A minibinder against the TraT protein of Morganellaceae

The binder covers a largely helical surface of TraT, where aromatic and aliphatic side chains lie among charged groups and neighboring loops.

The target sequence is MLIFSISRHIMGHTISIQQQQKLNDIAKKSGHHCEFCGYESQNNSAIFRDNNPLNTQPNNLSVADPLCQAWRQLDTVTAEAGAIVYLPALNPEDVNHLQRAIVQALDSDDESYQKDAKALLNWLTSYEKPVQQIWGTSHPQAFGEAIKRITDDNRPTLLERWRYLALVLHPAQLKGKLAATTLETSTTWWGHLYRDYCSRN

The 85-residue binder starts as SKERREKLKEIFEKNTKDFSESDRSFAKFILKQQLRAIDKNSPQEFQNALDLLRVLIRRVKGEDEEAAKKAEEYLEALRDFMRED

Predicted complex (target, then binder):
Amino acid sequence: MLIFSISRHIMGHTISIQQQQKLNDIAKKSGHHCEFCGYESQNNSAIFRDNNPLNTQPNNLSVADPLCQAWRQLDTVTAEAGAIVYLPALNPEDVNHLQRAIVQALDSDDESYQKDAKALLNWLTSYEKPVQQIWGTSHPQAFGEAIKRITDDNRPTLLERWRYLALVLHPAQLKGKLAATTLETSTTWWGHLYRDYCSRN
Amino acid sequence: SKERREKLKEIFEKNTKDFSESDRSFAKFILKQQLRAIDKNSPQEFQNALDLLRVLIRRVKGEDEEAAKKAEEYLEALRDFMRED
């Protein structure tokens, strides 16, 4: 389940070459599928489920796409990078699927496709106003700082009050980071797609 | 494959003719992504378009149950399309 969380910085910690290879191997074994939304991309990264890079137990290692990872490091997302919106109709996976499609369309050479993407982006970001009215800001970093300041006992209550909030990133933040994995499986293109579709439904 | 592109357009026309203008516009955006996925030989981009169709279904479900049913029928037709060689 994708929920808002914060980054963890550990002074002096660096990931060894052997640890980086282990992380890359985990990403490859997952087929580069994001744990939270299922999006497949070679730009997806291995992650620590508890955001603690010192915890290298296998059950703490997973893979996330850059957009889902931004939700998990909300304190690092500046006002120039994105906004919090109120979207009760869509779950987090839906918001991220739509954002990725918008970015892909904006990166296209098709002007009509770009125009439709801009209209969808405007629709998403129009929900920033309710957030500003209720919480006084829509800056993602401000919400991340609130998570840092709240006690562990009160954090679940805070996140429940935010259950309809979503993160929308500025498209430039995702440019070049959403390239699909190039699967050169020439013999089973549609068969692979059909089996993958059926496994998700 | 040009046959696949034309069949995909046919499925779109048959299954979206009763959509609202807004829903059909979103479905057309999804179709454009599907056609580009075929042209780029990218099954992942086609999967992304299917994920978007689920977004459309959920967006309309809170407003119009019949529209959501029609959008689900469109998704079913795309499932059958993918099964064909």

All structures and binding outcomes here come from calculation, not experiment. Replacements are always in the binder, and the residues they contact are the target's. Each mutant is built on and compared with the baseline, the best design so far.

Q44R replaces a helix 3 glutamine that grazes Glu40, Ala180 and Thr181. Predicted affinity falls. The arginine forms a salt bridge with Glu40 and rests against Thr181 and Leu193, but binder residues 43, 46 and 47 lose or exchange partners, which may outweigh the new ion pair.

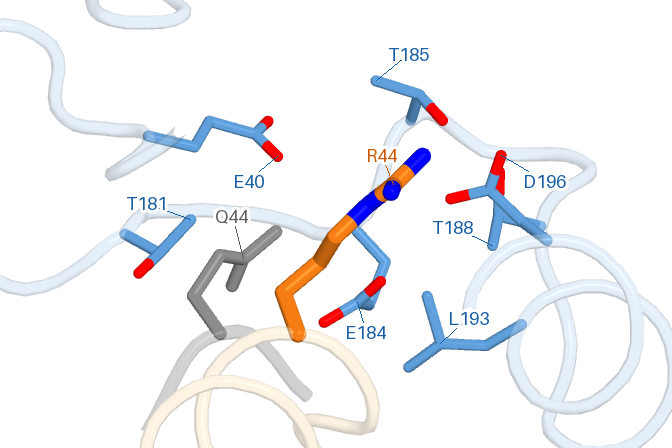
Q44R near target Glu40, Thr181 and Leu193, with the old side chain gray, the new one orange and target residues blue. These views use one predicted model apiece and draw its polar contacts as dashes; the text counts only contacts that most of the models share.

R4K/D85N changes a helix 1 arginine lying against Trp190 and a terminal aspartate with no steady contact. The calculation favors the pair, which becomes the baseline. Both new residues touch Trp190, and binder Gln33 gains a hydrogen bond to Tyr113. Fuller coverage of the tryptophan may help, though neither replacement is tested alone.

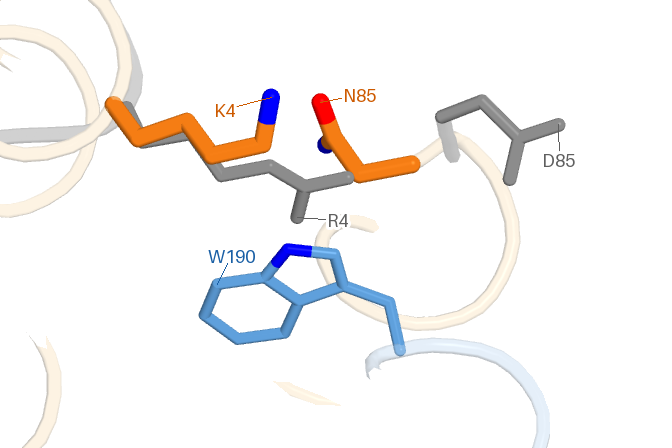
R4K/D85N beside target Trp190.

I38V/Q44R alters a helix 2 isoleucine on Trp190 and the glutamine, here hydrogen bonded to the Glu40 backbone. This mutant is predicted to bind more weakly. Arg44 again pairs with Glu40, while the shorter valine hardly reaches Trp190, and binder Lys4 and Phe81 leave that ring. Thinner packing there may contribute.

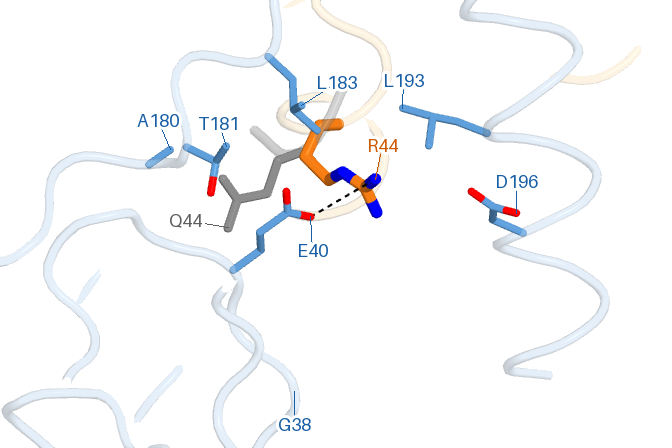
Q44R near target Glu40, Thr181 and Leu193.

D51Y replaces a helix 3 aspartate that hydrogen bonds to His97 and forms a salt bridge with Arg200. The result is a predicted gain, and the tyrosine is carried forward. It packs among Tyr39, His97 and Tyr197 and hydrogen bonds to the Gly38 backbone. Filling this aromatic pocket appears to be worth more than the lost salt bridge.

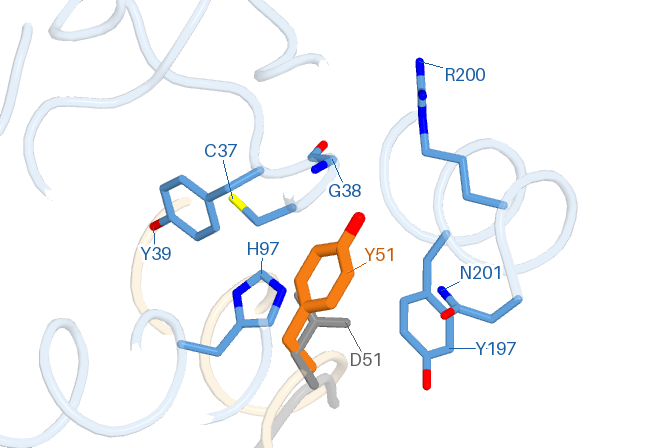
D51Y among target Gly38, Tyr39, His97 and Tyr197.

N48Q/Y51R changes that tyrosine and a nearby asparagine hydrogen bonded to Tyr39 and Gln104. Predicted affinity holds about level, so the baseline stays. The pose shifts, with Gln48 bonding to Arg100 and Gln104, and Arg51 to His97 and the Cys37 backbone. These hydrogen bonds may offset both the lost aromatic packing and the like charge of target Arg200 nearby.

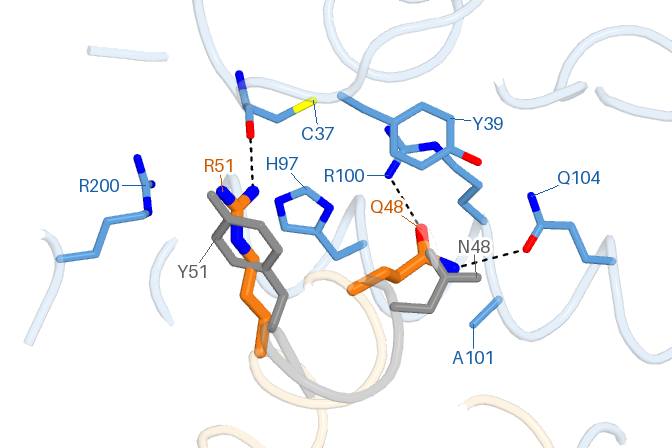
N48Q/Y51R near target Cys37, His97, Arg100, Gln104 and Arg200.

F46Y/Q47E alters two helix 3 residues: a phenylalanine against Trp189, Trp190, Leu193 and Tyr194, and a glutamine that touches Tyr39 and Leu193 and bonds to the Glu40 backbone. Predicted affinity falls steeply. Tyr46 retains only the tryptophans, and Glu47 brings a negative charge close to Glu40. Either charge repulsion or a hydroxyl in a hydrophobic site could be responsible.

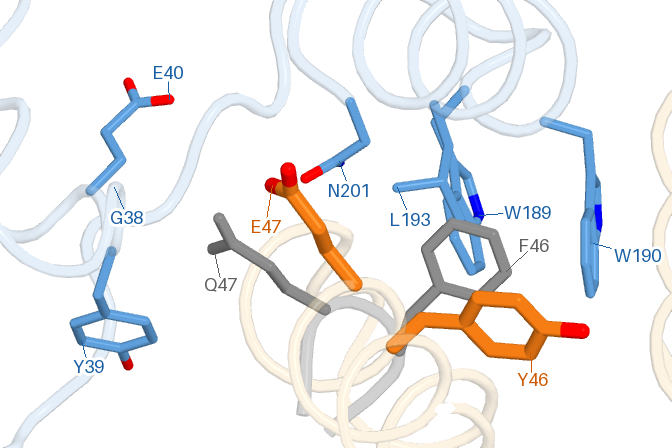
F46Y/Q47E near target Glu40, Trp189, Trp190 and Leu193.

Q33Y/G62Y/M82L replaces a helix 2 glutamine bonded to Tyr113, a helix 3 glycine without steady contacts and a helix 4 methionine on Tyr194. The mutant is predicted to bind more tightly and becomes the baseline. Tyr33 lies against Ala101 and Tyr113 and bonds to the Ala101 backbone, Tyr62 reaches Pro88 and Ala89, and Leu82 keeps Tyr194. The added rings probably bury more surface, although individual contributions cannot be separated.

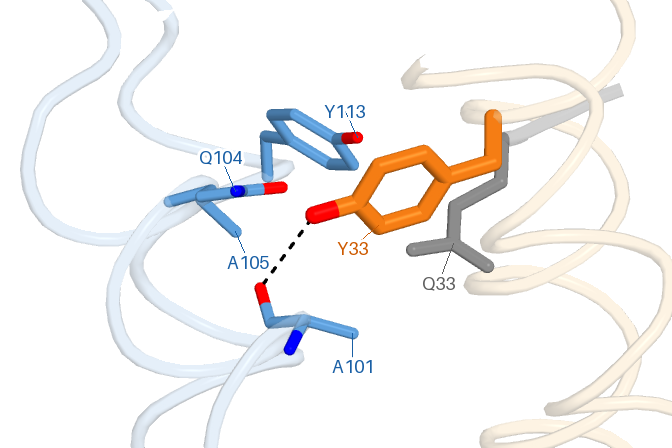
Q33Y beside target Ala101 and Tyr113.

S22M changes a helix 2 serine that has no lasting contact with the target. The calculation disfavors it. Methionine finds no partner either, while binder Asn41 loses its bond to Trp189 and binder Val55 leaves Leu98. Nothing at position 22 itself explains the result.

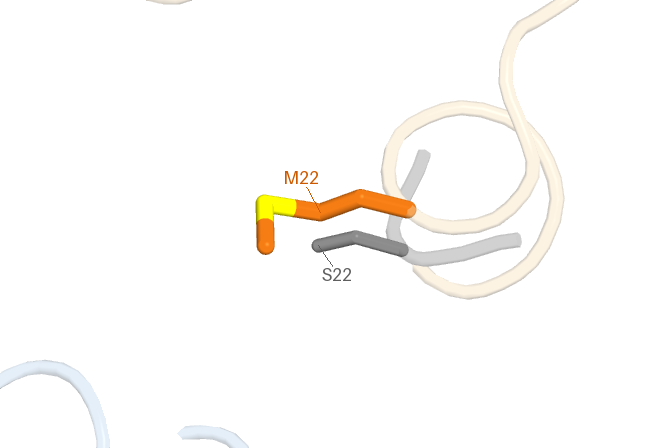
S22M, with no target residue close enough to be drawn.

N48L replaces the asparagine bonded to Tyr39 and Gln104. A predicted loss follows. Leucine touches Tyr39, His97, Arg100 and Ala101 but cannot form side-chain hydrogen bonds, suggesting that extra packing is a poor substitute among these polar groups.

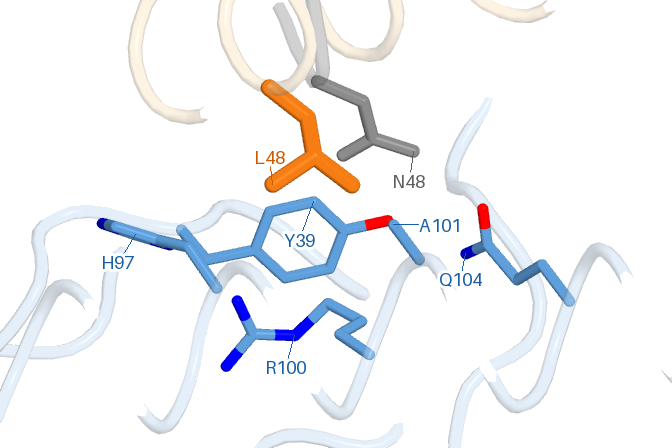
N48L among target Tyr39, His97, Arg100, Ala101 and Gln104.

S22M/P43G/V55A combines the serine replacement with changes to two helix 3 residues, a proline on Leu183, Thr185 and Trp189 and a valine on Leu90, Asp94 and Leu98. Predicted affinity drops. Met22 now reaches Leu120 and Trp123, but Gly43 only brushes the target and Ala55 keeps just Asp94. Losing the proline's packing and rigidity may matter, though S22M is also disfavored alone.

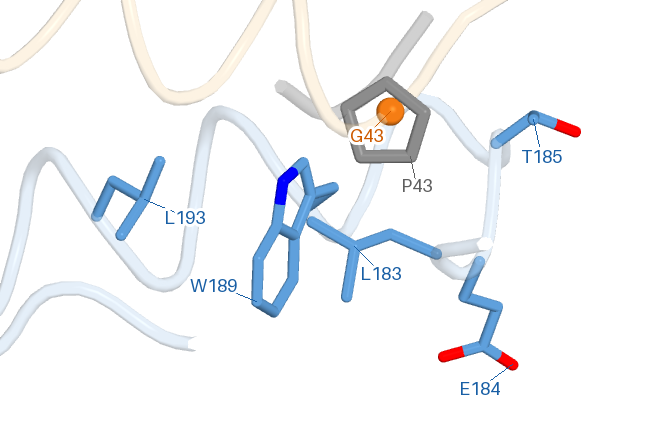
P43G near target Leu183, Thr185 and Trp189.

F26E/L50E/R59F replaces a helix 2 phenylalanine on Leu98 and Leu120, a helix 3 leucine on Tyr194 and Tyr197, and an arginine against Trp123. The predicted loss is large. No reliable pose emerges, so the new contacts are unknown. Placing carboxylates at two hydrophobic sites is a plausible cause, since burying charge is costly.

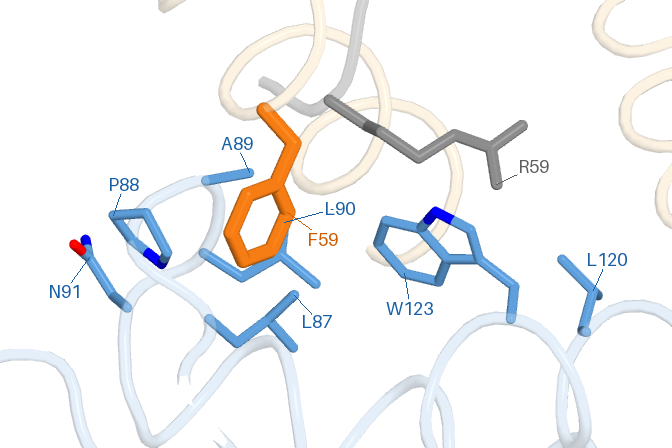
R59F near target Leu120 and Trp123, with the mutant laid onto the earlier design's pose.

L50V/R58N shortens the same leucine and replaces a helix 3 arginine that forms a salt bridge with Asp94. The calculation shows little preference, and the baseline stands. In a shifted pose, Val50 meets Tyr197 and Arg200, while Asn58 only skims Ala89, Leu90 and Asp94. New contacts elsewhere may compensate for the missing salt bridge.

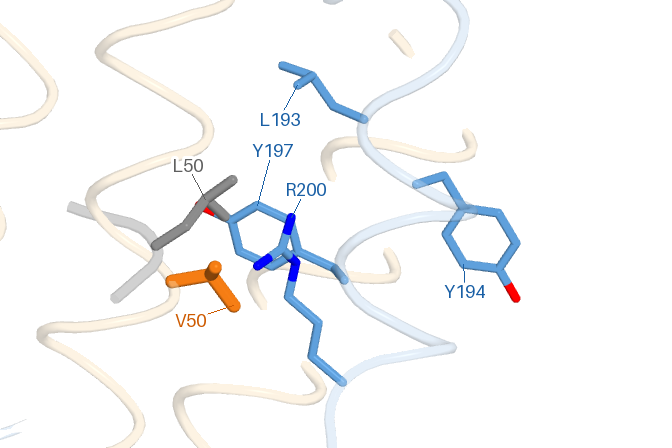
L50V near target Tyr194, Tyr197 and Arg200.

R36M/S42A/N48H changes a helix 2 arginine on Tyr113, a loop serine grazing Trp189 and the asparagine bonded to Tyr39 and Gln104. Predicted affinity is essentially unchanged, and the mutant is set aside. Met36 has no steady partner and Ala42 brushes Trp190. His48 packs much as leucine does but also bonds to Arg100 and the His97 backbone, consistent with a preference for hydrogen bonding here.

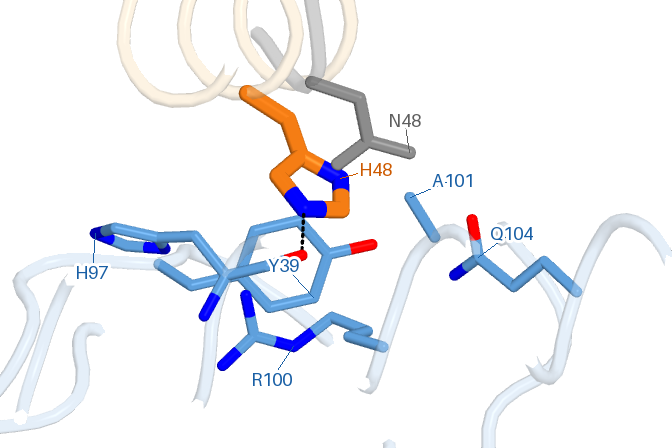
N48H among target Tyr39, His97, Arg100 and Ala101.

V55A alone trims the valine that touches Leu90, Asp94 and Leu98. There is no clear predicted gain or loss, so valine stays. Alanine keeps only Asp94, suggesting that the leucine contacts are dispensable and that the loss predicted for S22M/P43G/V55A owes more to the other replacements.

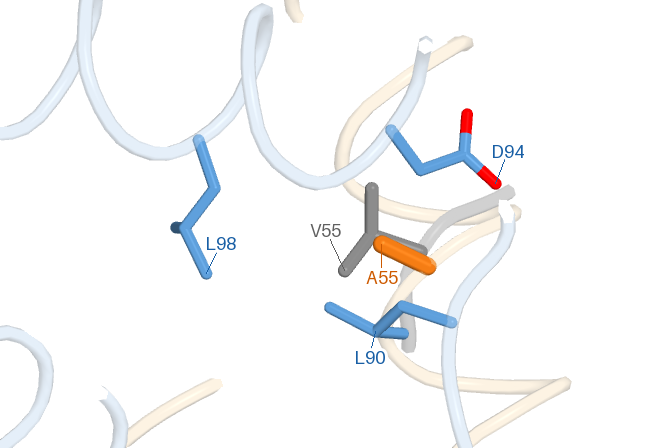
V55A beside target Leu90, Asp94 and Leu98.

Q44R is applied to the present baseline, where the glutamine touches Ala180 and bonds to Gln104 and the Thr181 backbone. The mutant is predicted to bind about as tightly and is not kept. Arginine simply lies against Gln104, with no other contact changes. Its earlier cost may therefore depend on how its neighbors are disturbed.

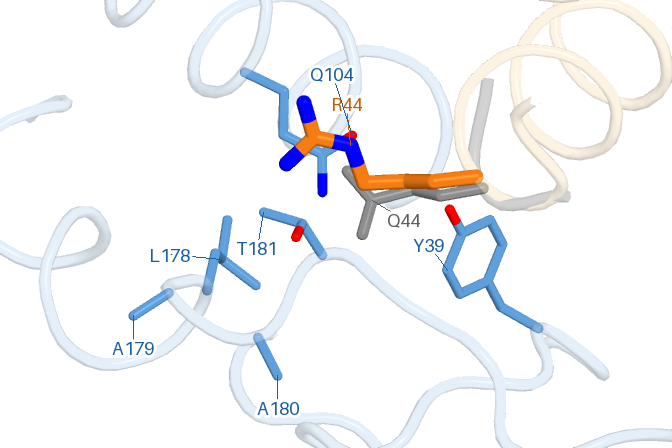
Q44R near target Gln104, Ala180 and Thr181.

S42L/P43I/Y51T replaces the serine near Trp189, the proline on Leu183, Thr185 and Trp189, and the tyrosine among Tyr39, His97 and Tyr197. The calculation strongly disfavors it. Leu42 reaches Thr181 and Thr182, but Ile43 retains only Thr185 and Thr51 only His97. Vacating the aromatic pocket and losing the proline could both contribute.

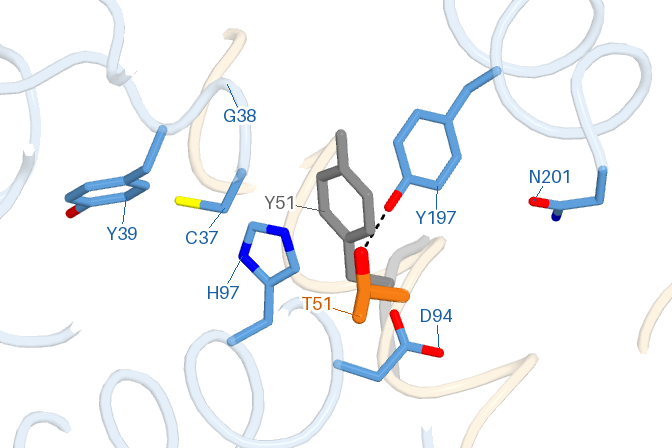
Y51T among target Tyr39, His97 and Tyr197.

R59Q/L82F changes the arginine against Trp123 and the leucine on Tyr194. Predicted affinity declines. Gln59 still touches Trp123, whereas Phe82 moves to Trp190, and binder Asn41 and Pro43 lose hold of Trp189. The larger ring may disturb this cluster, or the arginine's charge may be missed beside Trp123.

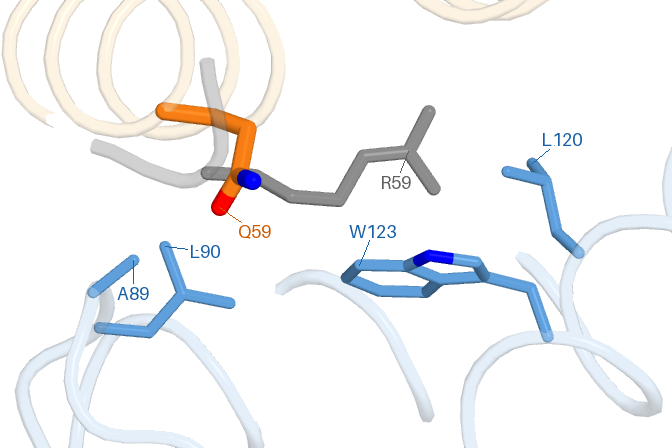
R59Q beside target Trp123.

The best design carries R4K, Q33Y, D51Y, G62Y, M82L and D85N. It has a confidently modeled interface and is predicted to bind far more tightly than the starting design.

Its sequence is SKEKREKLKEIFEKNTKDFSESDRSFAKFILKYQLRAIDKNSPQEFQNALYLLRVLIRRVKYEDEEAAKKAEEYLEALRDFLREN

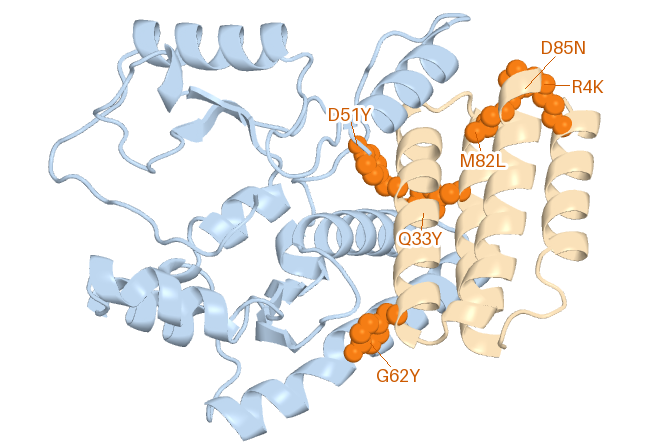
The final complex, with the target pale blue, the binder pale orange and side chains that differ from the start as orange spheres.

The predictions favor a binder that covers this target's hydrophobic patches with rings and aliphatic side chains. Binder Phe26 and Phe29 cover the surface around target Leu98, Tyr113 and Leu120, while binder Pro43, Phe46, Leu50 and Leu82 meet the region from target Trp189 to Tyr197. The clearest single predicted gain is tyrosine at binder position 51, among target Tyr39, His97 and Tyr197. Tyrosines at 33 and 62 are favored as part of a group.

Between the patches, the calculation favors hydrogen-bonding side chains, with glutamines at binder positions 44 and 47 and asparagine at 48, where glutamine and histidine are tolerated in combination with other changes. Position 55 accepts a smaller residue. The predictions argue against leucine at 48 and methionine at 22, and give no reward for arginine at 44. On the less direct evidence of combined replacements, they also disfavor acidic residues at 26, 47 and 50, removal of the proline at 43, and a small side chain at 51.